# Fitting a nanobody to a DUF3630 protein

A binder for the DUF3630 domain-containing protein from Flavihumibacter faces a chemically mixed surface. Its strands and loops place acidic side chains among histidines, aromatic rings and aliphatic groups. Covering nonpolar atoms is generally favorable, but polar groups that lose their water need new partners.

Target sequence: MCPVLHTHDGFTEAVIDEDGGLKRFYEVANLLAEELKIRFINKLDDFDSLIWDFSYKGHPLSLHYNIYTGICLYPKQAQKAIAKENKAVAEVASFLESKLWVNTARKYIS

Starting nanobody: QVQLVESGGGLVQVGGSLRLSCVVSGSDFGKFRVGWYRQAPGKRREMVADITYHKRSYYAGSVKGRFTISRDNAKKTSYLQMNNVKPEDTGVYYCRLFSVKSYWGQGTQVTVSS

Co-folded model of the target and the binder:
């Protein structure tokens, strides 16, 4: 399973893992913190969801877990459709794809 | 002082339809994701549907194809259209705004009778 990008009204949102659970969310968060040196802020923890905000190349983004819909990534707030924010989402999603799927495939193939 | 007020709940027969509304005040509604949740007696509050600020929608598997979430940003209102309702849809339906924190309405009761 790999990230899927959806663009709606000019805004890009990434579905990182629609079947991902809480453990998967922490794996994703740790990859962002350790590999991209991201620091999470405004951590919202609720009974069914985690929404952790961060800045990537100056763009405020949210990493969102919901027990029913999985893990997604999107701009923190509605803003004018800006190609740089869409590119930031796509770059983070591409990074996660390279770490979550390629490493797993190599581990089981060899 | 963010406030969410749900309306439109009531008694509906199995297979029927009902439309819920959630009016939001005290926020920049158009900037934030909105969700609909429900809680049956003795059960946890569960997600039914949510909709992003750019109108992409997500649904729980149990309601997909039967319910439709929508929003009207000019009216600061979200709608949940419930079609082909089933007994398991009975519960209190809550609106949720994903702002700097989650804000919740007080809920509206939906009762599906056979």
């Amino acid at each position: 399973m790999c990230p899927v990008l959806h663009t709606h009204d000019g805004f890009t949102e990434a579905v990182i893992d629609e079947d991902g659970g809480l453990k998967r969310f922490y794996e994703v968060a740790n990859l962002l913190a350790e590999e991209l040196k991201i620091r999470f802020i405004n951590k919202l923890d609720d009974f069914d969801s985690l929404i952790w905000d961060f800045s990537y190349k100056g763009h405020p983004l949210s990493l969102h877990y919901n027990i029913y819909t999985g893990i997604c990534l999107y701009p923190k707030q509605a803003q004018k459709a800006i190609a740089k924010e869409n590119k930031a989402v796509a770059e983070v999603a591409s990074f996660l794809e390279s770490k979550l799927w390629v490493n797993t495939a190599r581990k089981y193939i060899s | 002082q963010v406030q969410l007020v749900e309306s439109g709940g009531g008694l509906v027969q199995v297979g029927g339809s009902l439309r819920l509304s959630c009016v939001v005040s005290g926020s920049d509604f158009g900037k934030f994701r909105v969700g609909w949740y429900r809680q049956a007696p003795g059960k946890r509050r569960e997600m039914v549907a949510d909709i992003t600020y750019h109108k992409r929608s997500y649904y729980a598997g149990s309601v997909k194809g039967r319910f439709t979430i929508s929003r009207d940003n000019a009216k600061k209102t979200s709608y949940l259209q419930m079609n082909n309702v089933k007994p398991e849809d009975t519960g209190v339906y809550y609106c949720r705004l994903f702002s700097v924190k989650s804000y919740w309405g007080q809920g509206t009761q939906v009762t599906v009778s056979s």

All structures here are computed, and each verdict on binding is a prediction drawn from a modelled interface, not a measurement. Residues are numbered sequentially along each chain, without an antibody numbering scheme. Mutations are always in the binder, whose starting sequence is the first running best.

## CDR2 and neighboring CDR1

K55D/Y58F underperforms the starting design in silico. It reverses a charge and removes a hydroxyl in CDR2, but neither design has a reliable pose from which to explain the result.

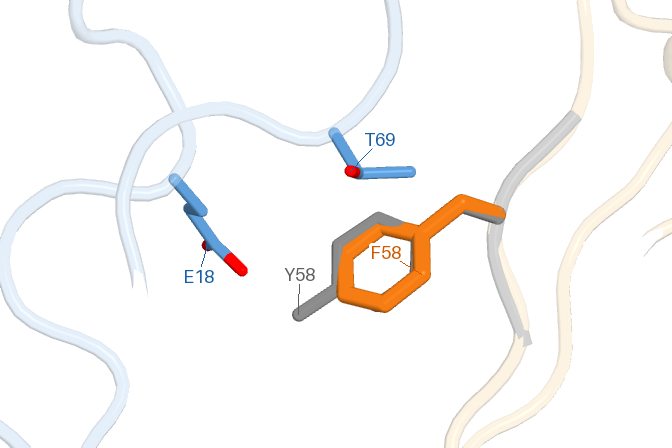
Y58F near target Glu18 and Thr69, with the old binder overlaid on the new pose; close-ups show old side chains in gray, new ones in orange and target residues in blue. Each close-up shows one of several predicted models, with close polar atoms joined by dashes; the text follows the consensus of the predictions, so the two can differ.

R33F/H54S comes out behind in the prediction. A CDR1 arginine becomes aromatic and a CDR2 histidine shrinks. The binder's placement remains uncertain, and the effects cannot be separated.

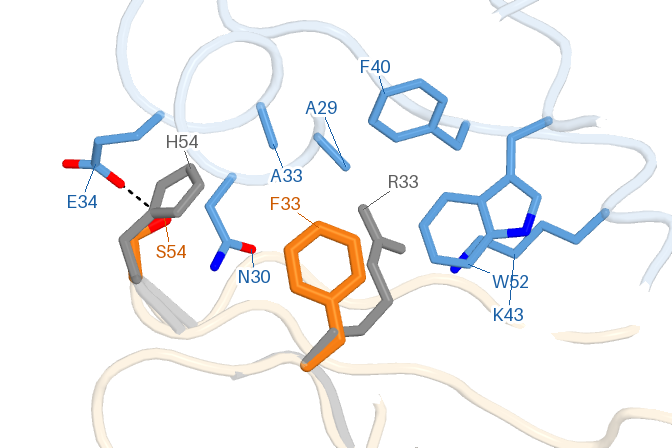
R33F/H54S near target Asn30, Glu34, Phe40 and Trp52, with the old binder overlaid on the new pose.

Y53I leaves the prediction essentially unchanged. Exchanging this CDR2 ring for a branched aliphatic group yields no dependable pose, and the starting design stays.

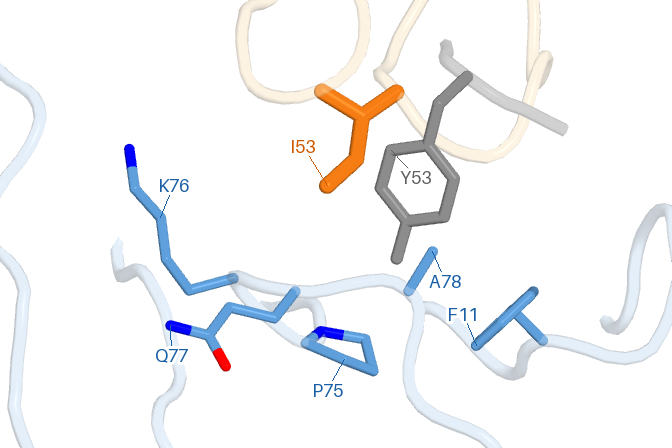
Y53I beside target Phe11 and Pro75 through Ala78.

H54G outperforms the start in silico and becomes the running best. The binder now has a credible pose, in which its Gly54 only grazes target His8. With so little direct contact, the benefit may come from removing an obstructing ring or letting CDR2 adopt backbone angles accessible to glycine.

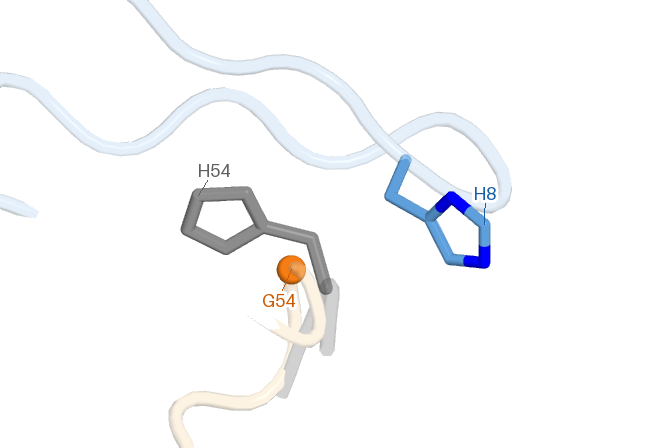
H54G near target His8, with the old binder overlaid on the new pose.

## CDR1 and the target loop around Ala78

With K31T/S102T, the modelled interaction gets much stronger, and both mutations are carried forward. In CDR1, Lys31 lay against target Phe11, Ala78 and Gln79 and hydrogen-bonded to the Ala78 backbone; the shorter Thr31 nestles against target Lys76, Gln77 and Ala78. In CDR3, Thr102 brushes target Leu44 as well as the Asp46 that serine reached.

Binder Tyr53 also trades target Asp9 for Ala78, while binder Arg33 loses a salt bridge to target Glu13. A closer fit to the target loop is a plausible explanation, although neither mutation is tested alone.

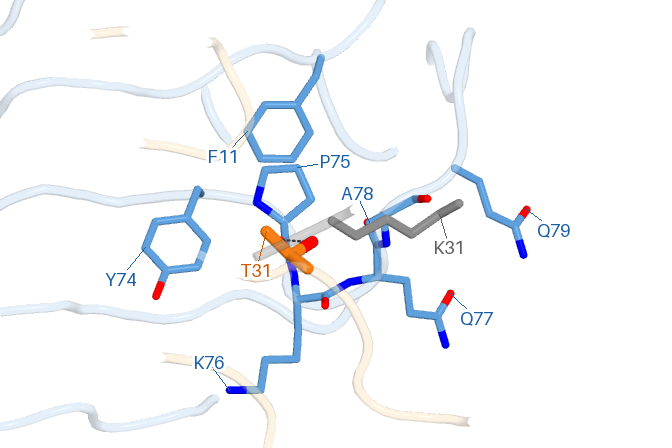
K31T beside target Phe11 and Tyr74 through Gln79.

T31P/Y58E falls far behind the running best in the prediction. Binder Pro31 meets target Phe11 and Ala78 but leaves Lys76 and Gln77, and proline has no hydrogen-bond donor. Binder Tyr58 had hydrogen-bonded to target Glu18, whereas Glu58 puts a like charge beside it. The salt bridge from binder Arg56 to Glu18 disappears, as does the contact of binder Tyr53 with Ala78. Either mutation could be costly.

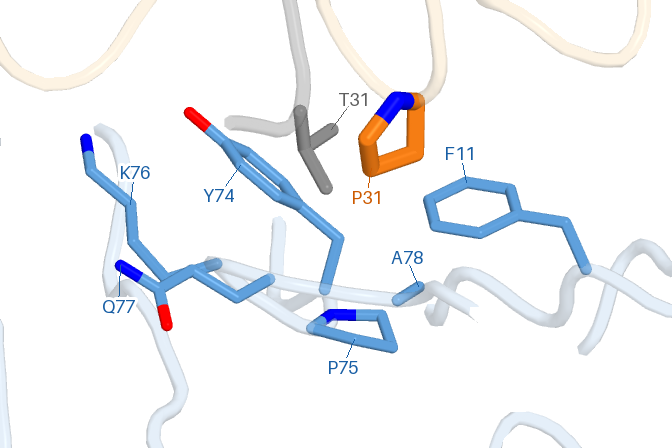
T31P beside target Phe11 and Tyr74 through Ala78.

G30S is expected to reduce affinity. Binder Gly30 skims target Ala78, and serine merely skims Gln79 instead. These marginal contacts do not explain the loss.

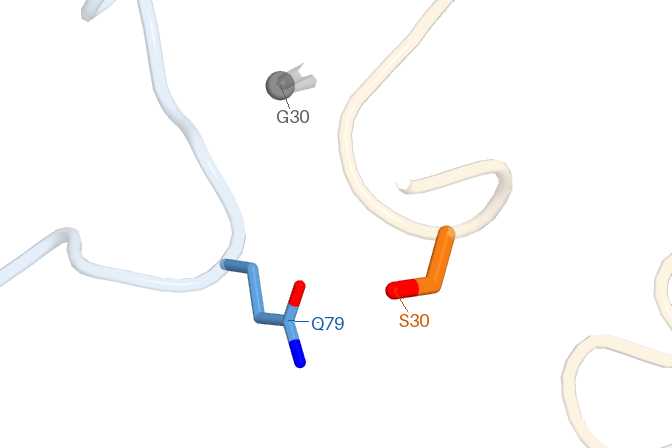
G30S near target Gln79, with the old binder overlaid on the new pose.

## The face of the target's strands

R33F on its own makes the modelled interaction much weaker. Binder Arg33 donates a hydrogen bond to target Thr69; phenylalanine gives this up to lie against target His64 and Cys72. Even a new hydrogen bond from binder Thr102 to target Asp46 does not compensate. The position appears to suit a flexible, polar side chain better than a rigid ring.

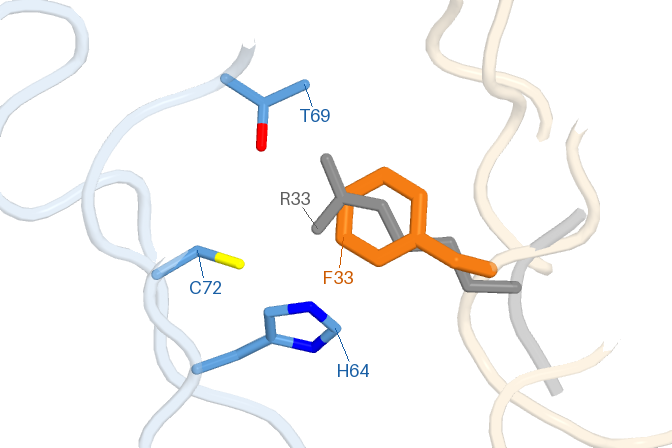
R33F among target His64, Thr69 and Cys72.

Y53F/K55R underperforms in silico. Without its hydroxyl, binder residue 53 keeps target Phe11 but loses Ala78. Binder Arg55 retains lysine's contact with target His8, adding a hydrogen bond to it and a salt bridge to target Asp9. Such polar gains may barely repay the cost of displacing water, though this pair cannot show which mutation is responsible.

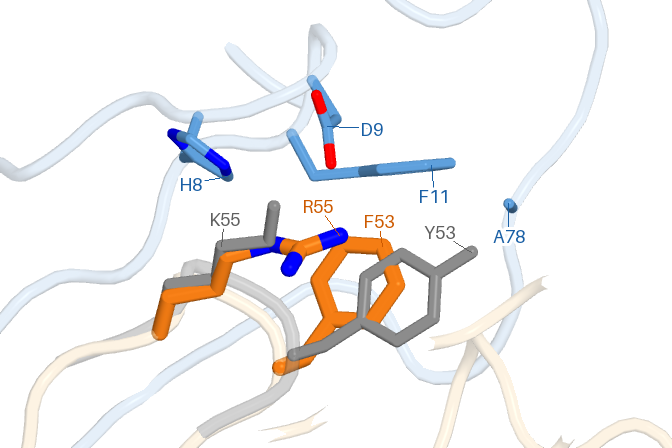
Y53F/K55R with target His8, Asp9, Phe11 and Ala78.

F98S comes out behind in the prediction. In CDR3, Phe98 rests on target Ile51 and His64, while serine scarcely reaches target Leu44 and Ile51. Binder Thr102 gains a hydrogen bond to target Asp46, but the lost nonpolar coverage probably matters more.

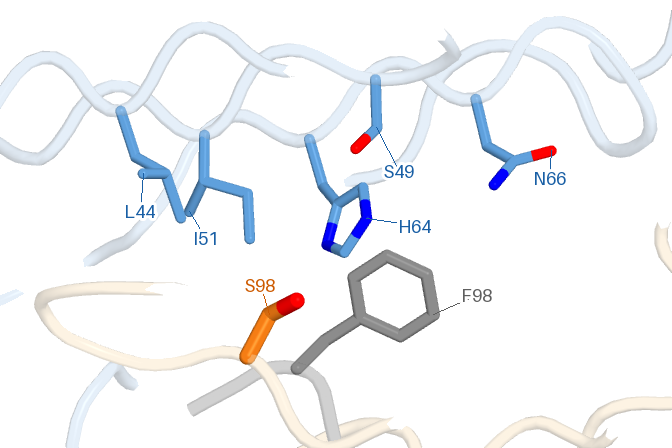
F98S facing target Leu44, Ser49, Ile51, His64 and Asn66.

## Around target Thr69 and Phe11

Y58W is expected to enhance affinity and joins the running best. Binder Tyr58 contacted target Glu18 and Thr69, whereas tryptophan spans Tyr68 and Thr69. The broader indole surface seems to outweigh the loss of both tyrosine's hydrogen bond and binder Arg56's salt bridge to Glu18.

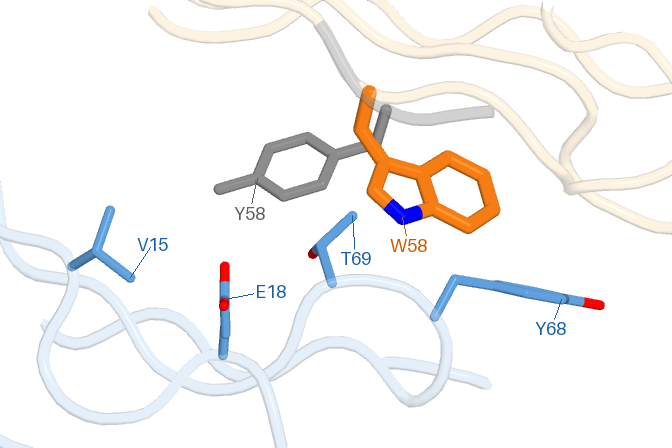
Y58W with target Val15, Glu18, Tyr68 and Thr69.

R33F, repeated in this new background, underperforms by a wide margin in silico. Arginine lies against target His64, and the ring extends that contact to Cys72 and Tyr74, but the backbone of binder Gly54 loses a hydrogen bond to target His8. Extra packing appears a poor substitute for arginine's charge and flexibility.

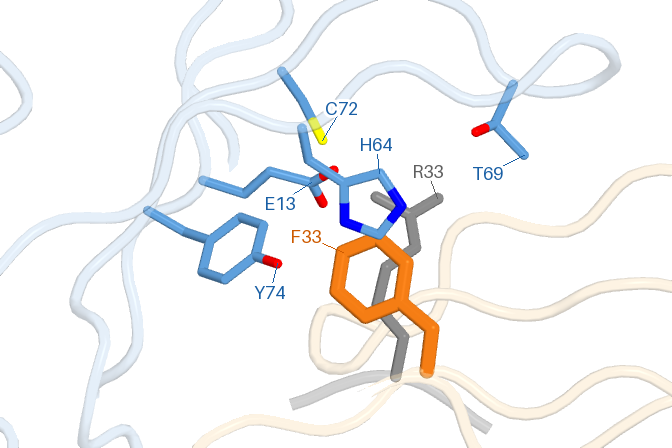
R33F among target Glu13, His64, Thr69, Cys72 and Tyr74.

With W58F, the modelled interaction gets weaker. The smaller ring keeps target Thr69 but no longer reaches Tyr68, supporting the idea that tryptophan's size is useful. Binder Tyr37 also loses its packing against target Asp48, and binder Gly54 its hydrogen bond to target His8.

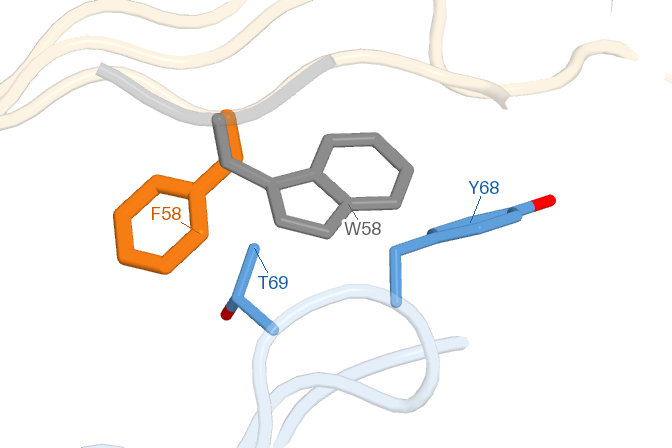
W58F beside target Tyr68 and Thr69.

Y53I now trails the running best in the prediction. Binder Tyr53 bridges target Phe11, Ala78 and Gln79, while isoleucine holds only Phe11, although binder Thr31 picks up Gln79. The same mutation was neutral at the start, perhaps because tyrosine's reach matters only once the binder has a settled pose.

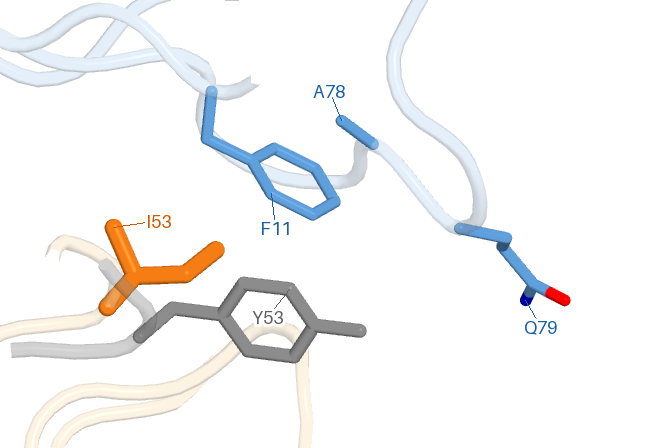
Y53I with target Phe11, Ala78 and Gln79.

R33F/W58F is expected to reduce affinity sharply. Binder Phe33 contacts target His64, Thr69 and Cys72, while binder Phe58 gives up target Tyr68. The same Tyr37 and Gly54 contacts vanish as with W58F alone, and binder Arg96 loses its hydrogen bond to target Ser49. Each mutation is unfavorable separately, and combining them brings no rescue.

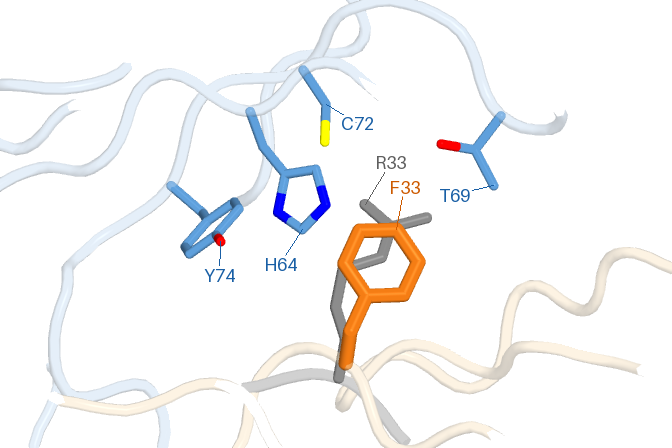
R33F among target His64, Thr69, Cys72 and Tyr74.

## CDR1 beside the contact surface

F32W comes out ahead in the prediction and is kept. Neither ring at binder position 32 makes a lasting contact with the target, and binder Gly54 loses its hydrogen bond to target His8, so the contacts do not explain the gain. The larger ring might support CDR1 from within, positioning its neighbors Thr31 and Arg33.

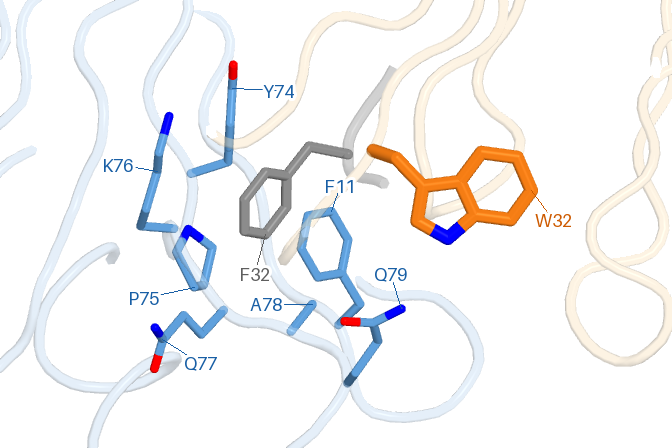
F32W shown with target Phe11 and Tyr74 through Gln79.

## The target's acidic side chains

R96T greatly weakens the modelled interaction. In CDR3, Arg96 forms salt bridges with target Asp46 and Asp48 and a hydrogen bond with Ser49; short, neutral threonine maintains no target contact. The pose shifts, and binder Tyr37, Phe98 and Trp104 lose their packing against target Asp48, Ile51 and Phe47, respectively. This suggests that the arginine anchors a whole side of the interface.

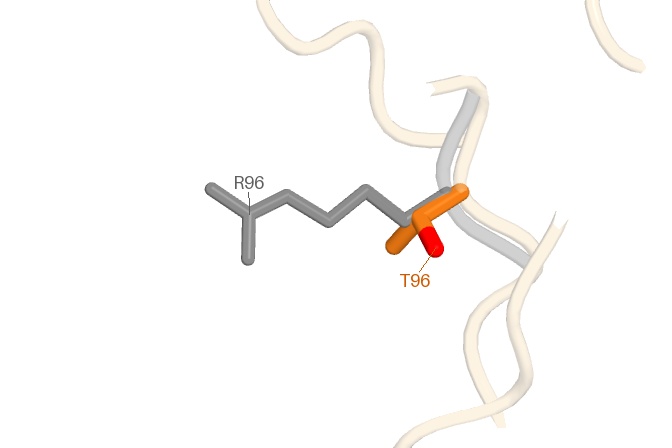
R96T with the old binder overlaid on the new pose and no target residue near enough to draw.

T52Y/K101L underperforms heavily in silico. Binder Thr52 hydrogen-bonds to target Glu13, while tyrosine lies against Glu13 and Tyr74 without that bond. Binder Arg33 gains a salt bridge to Glu13 but loses its hydrogen bond to target Thr69. At binder position 101, lysine and leucine alike only graze target Leu44. Crowding of the polar network is plausible, but removing the lysine's charge could also contribute.

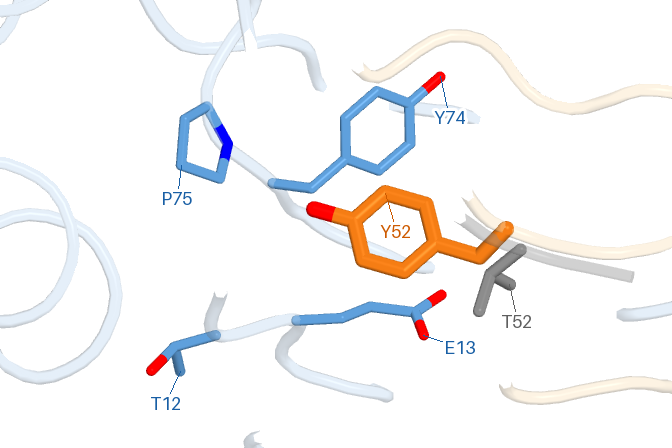
T52Y among target Thr12, Glu13, Tyr74 and Pro75.

## The whole interface

The best design overall carries K31T/F32W/H54G/Y58W/S102T. It far outperforms the start in silico, and its interface is predicted with confidence.

Final nanobody: QVQLVESGGGLVQVGGSLRLSCVVSGSDFGTWRVGWYRQAPGKRREMVADITYGKRSWYAGSVKGRFTISRDNAKKTSYLQMNNVKPEDTGVYYCRLFSVKTYWGQGTQVTVSS

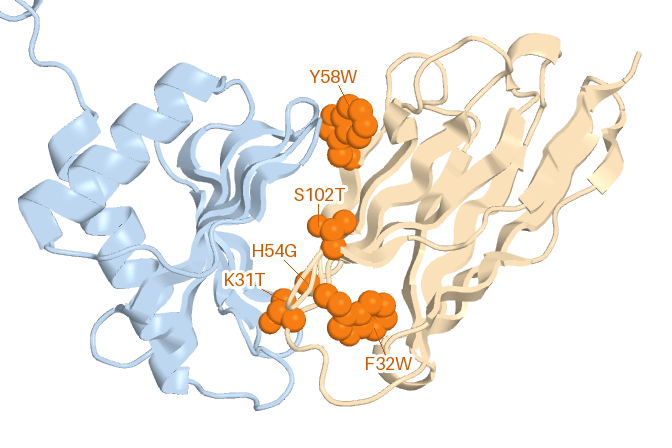
The final complex, with the target pale blue, the binder pale orange and side chains that differ from the start as orange spheres.

The predictions favor a binder that meets this target's polar groups with well-placed partners. Arg96 pairs with the target's Asp46 and Asp48, and Arg33 lies along target His64 while bonding to Thr69. Compact threonines appear to suit two other sites, although both were changed only in paired variants: binder Thr31 hydrogen-bonds to the target backbone from Pro75 to Ala78, and binder Thr52 shares target Glu13 with binder Arg56.

Around these, the models favor aromatic side chains with enough reach: Tyr53 against target Phe11 and Ala78, Trp58 against target Tyr68 and Thr69, and Phe98 against target Ile51 and His64. They also prefer glycine at binder positions 30 and 54 and tryptophan at 32, possibly for loop shape.

The predictions argue against shrinking those aromatics, replacing Arg96 with a short neutral residue or putting phenylalanine at 33, and more tentatively against an acid facing target Glu18. Here, added contacts alone are a poor guide to predicted affinity, because each must be weighed against the interactions it displaces.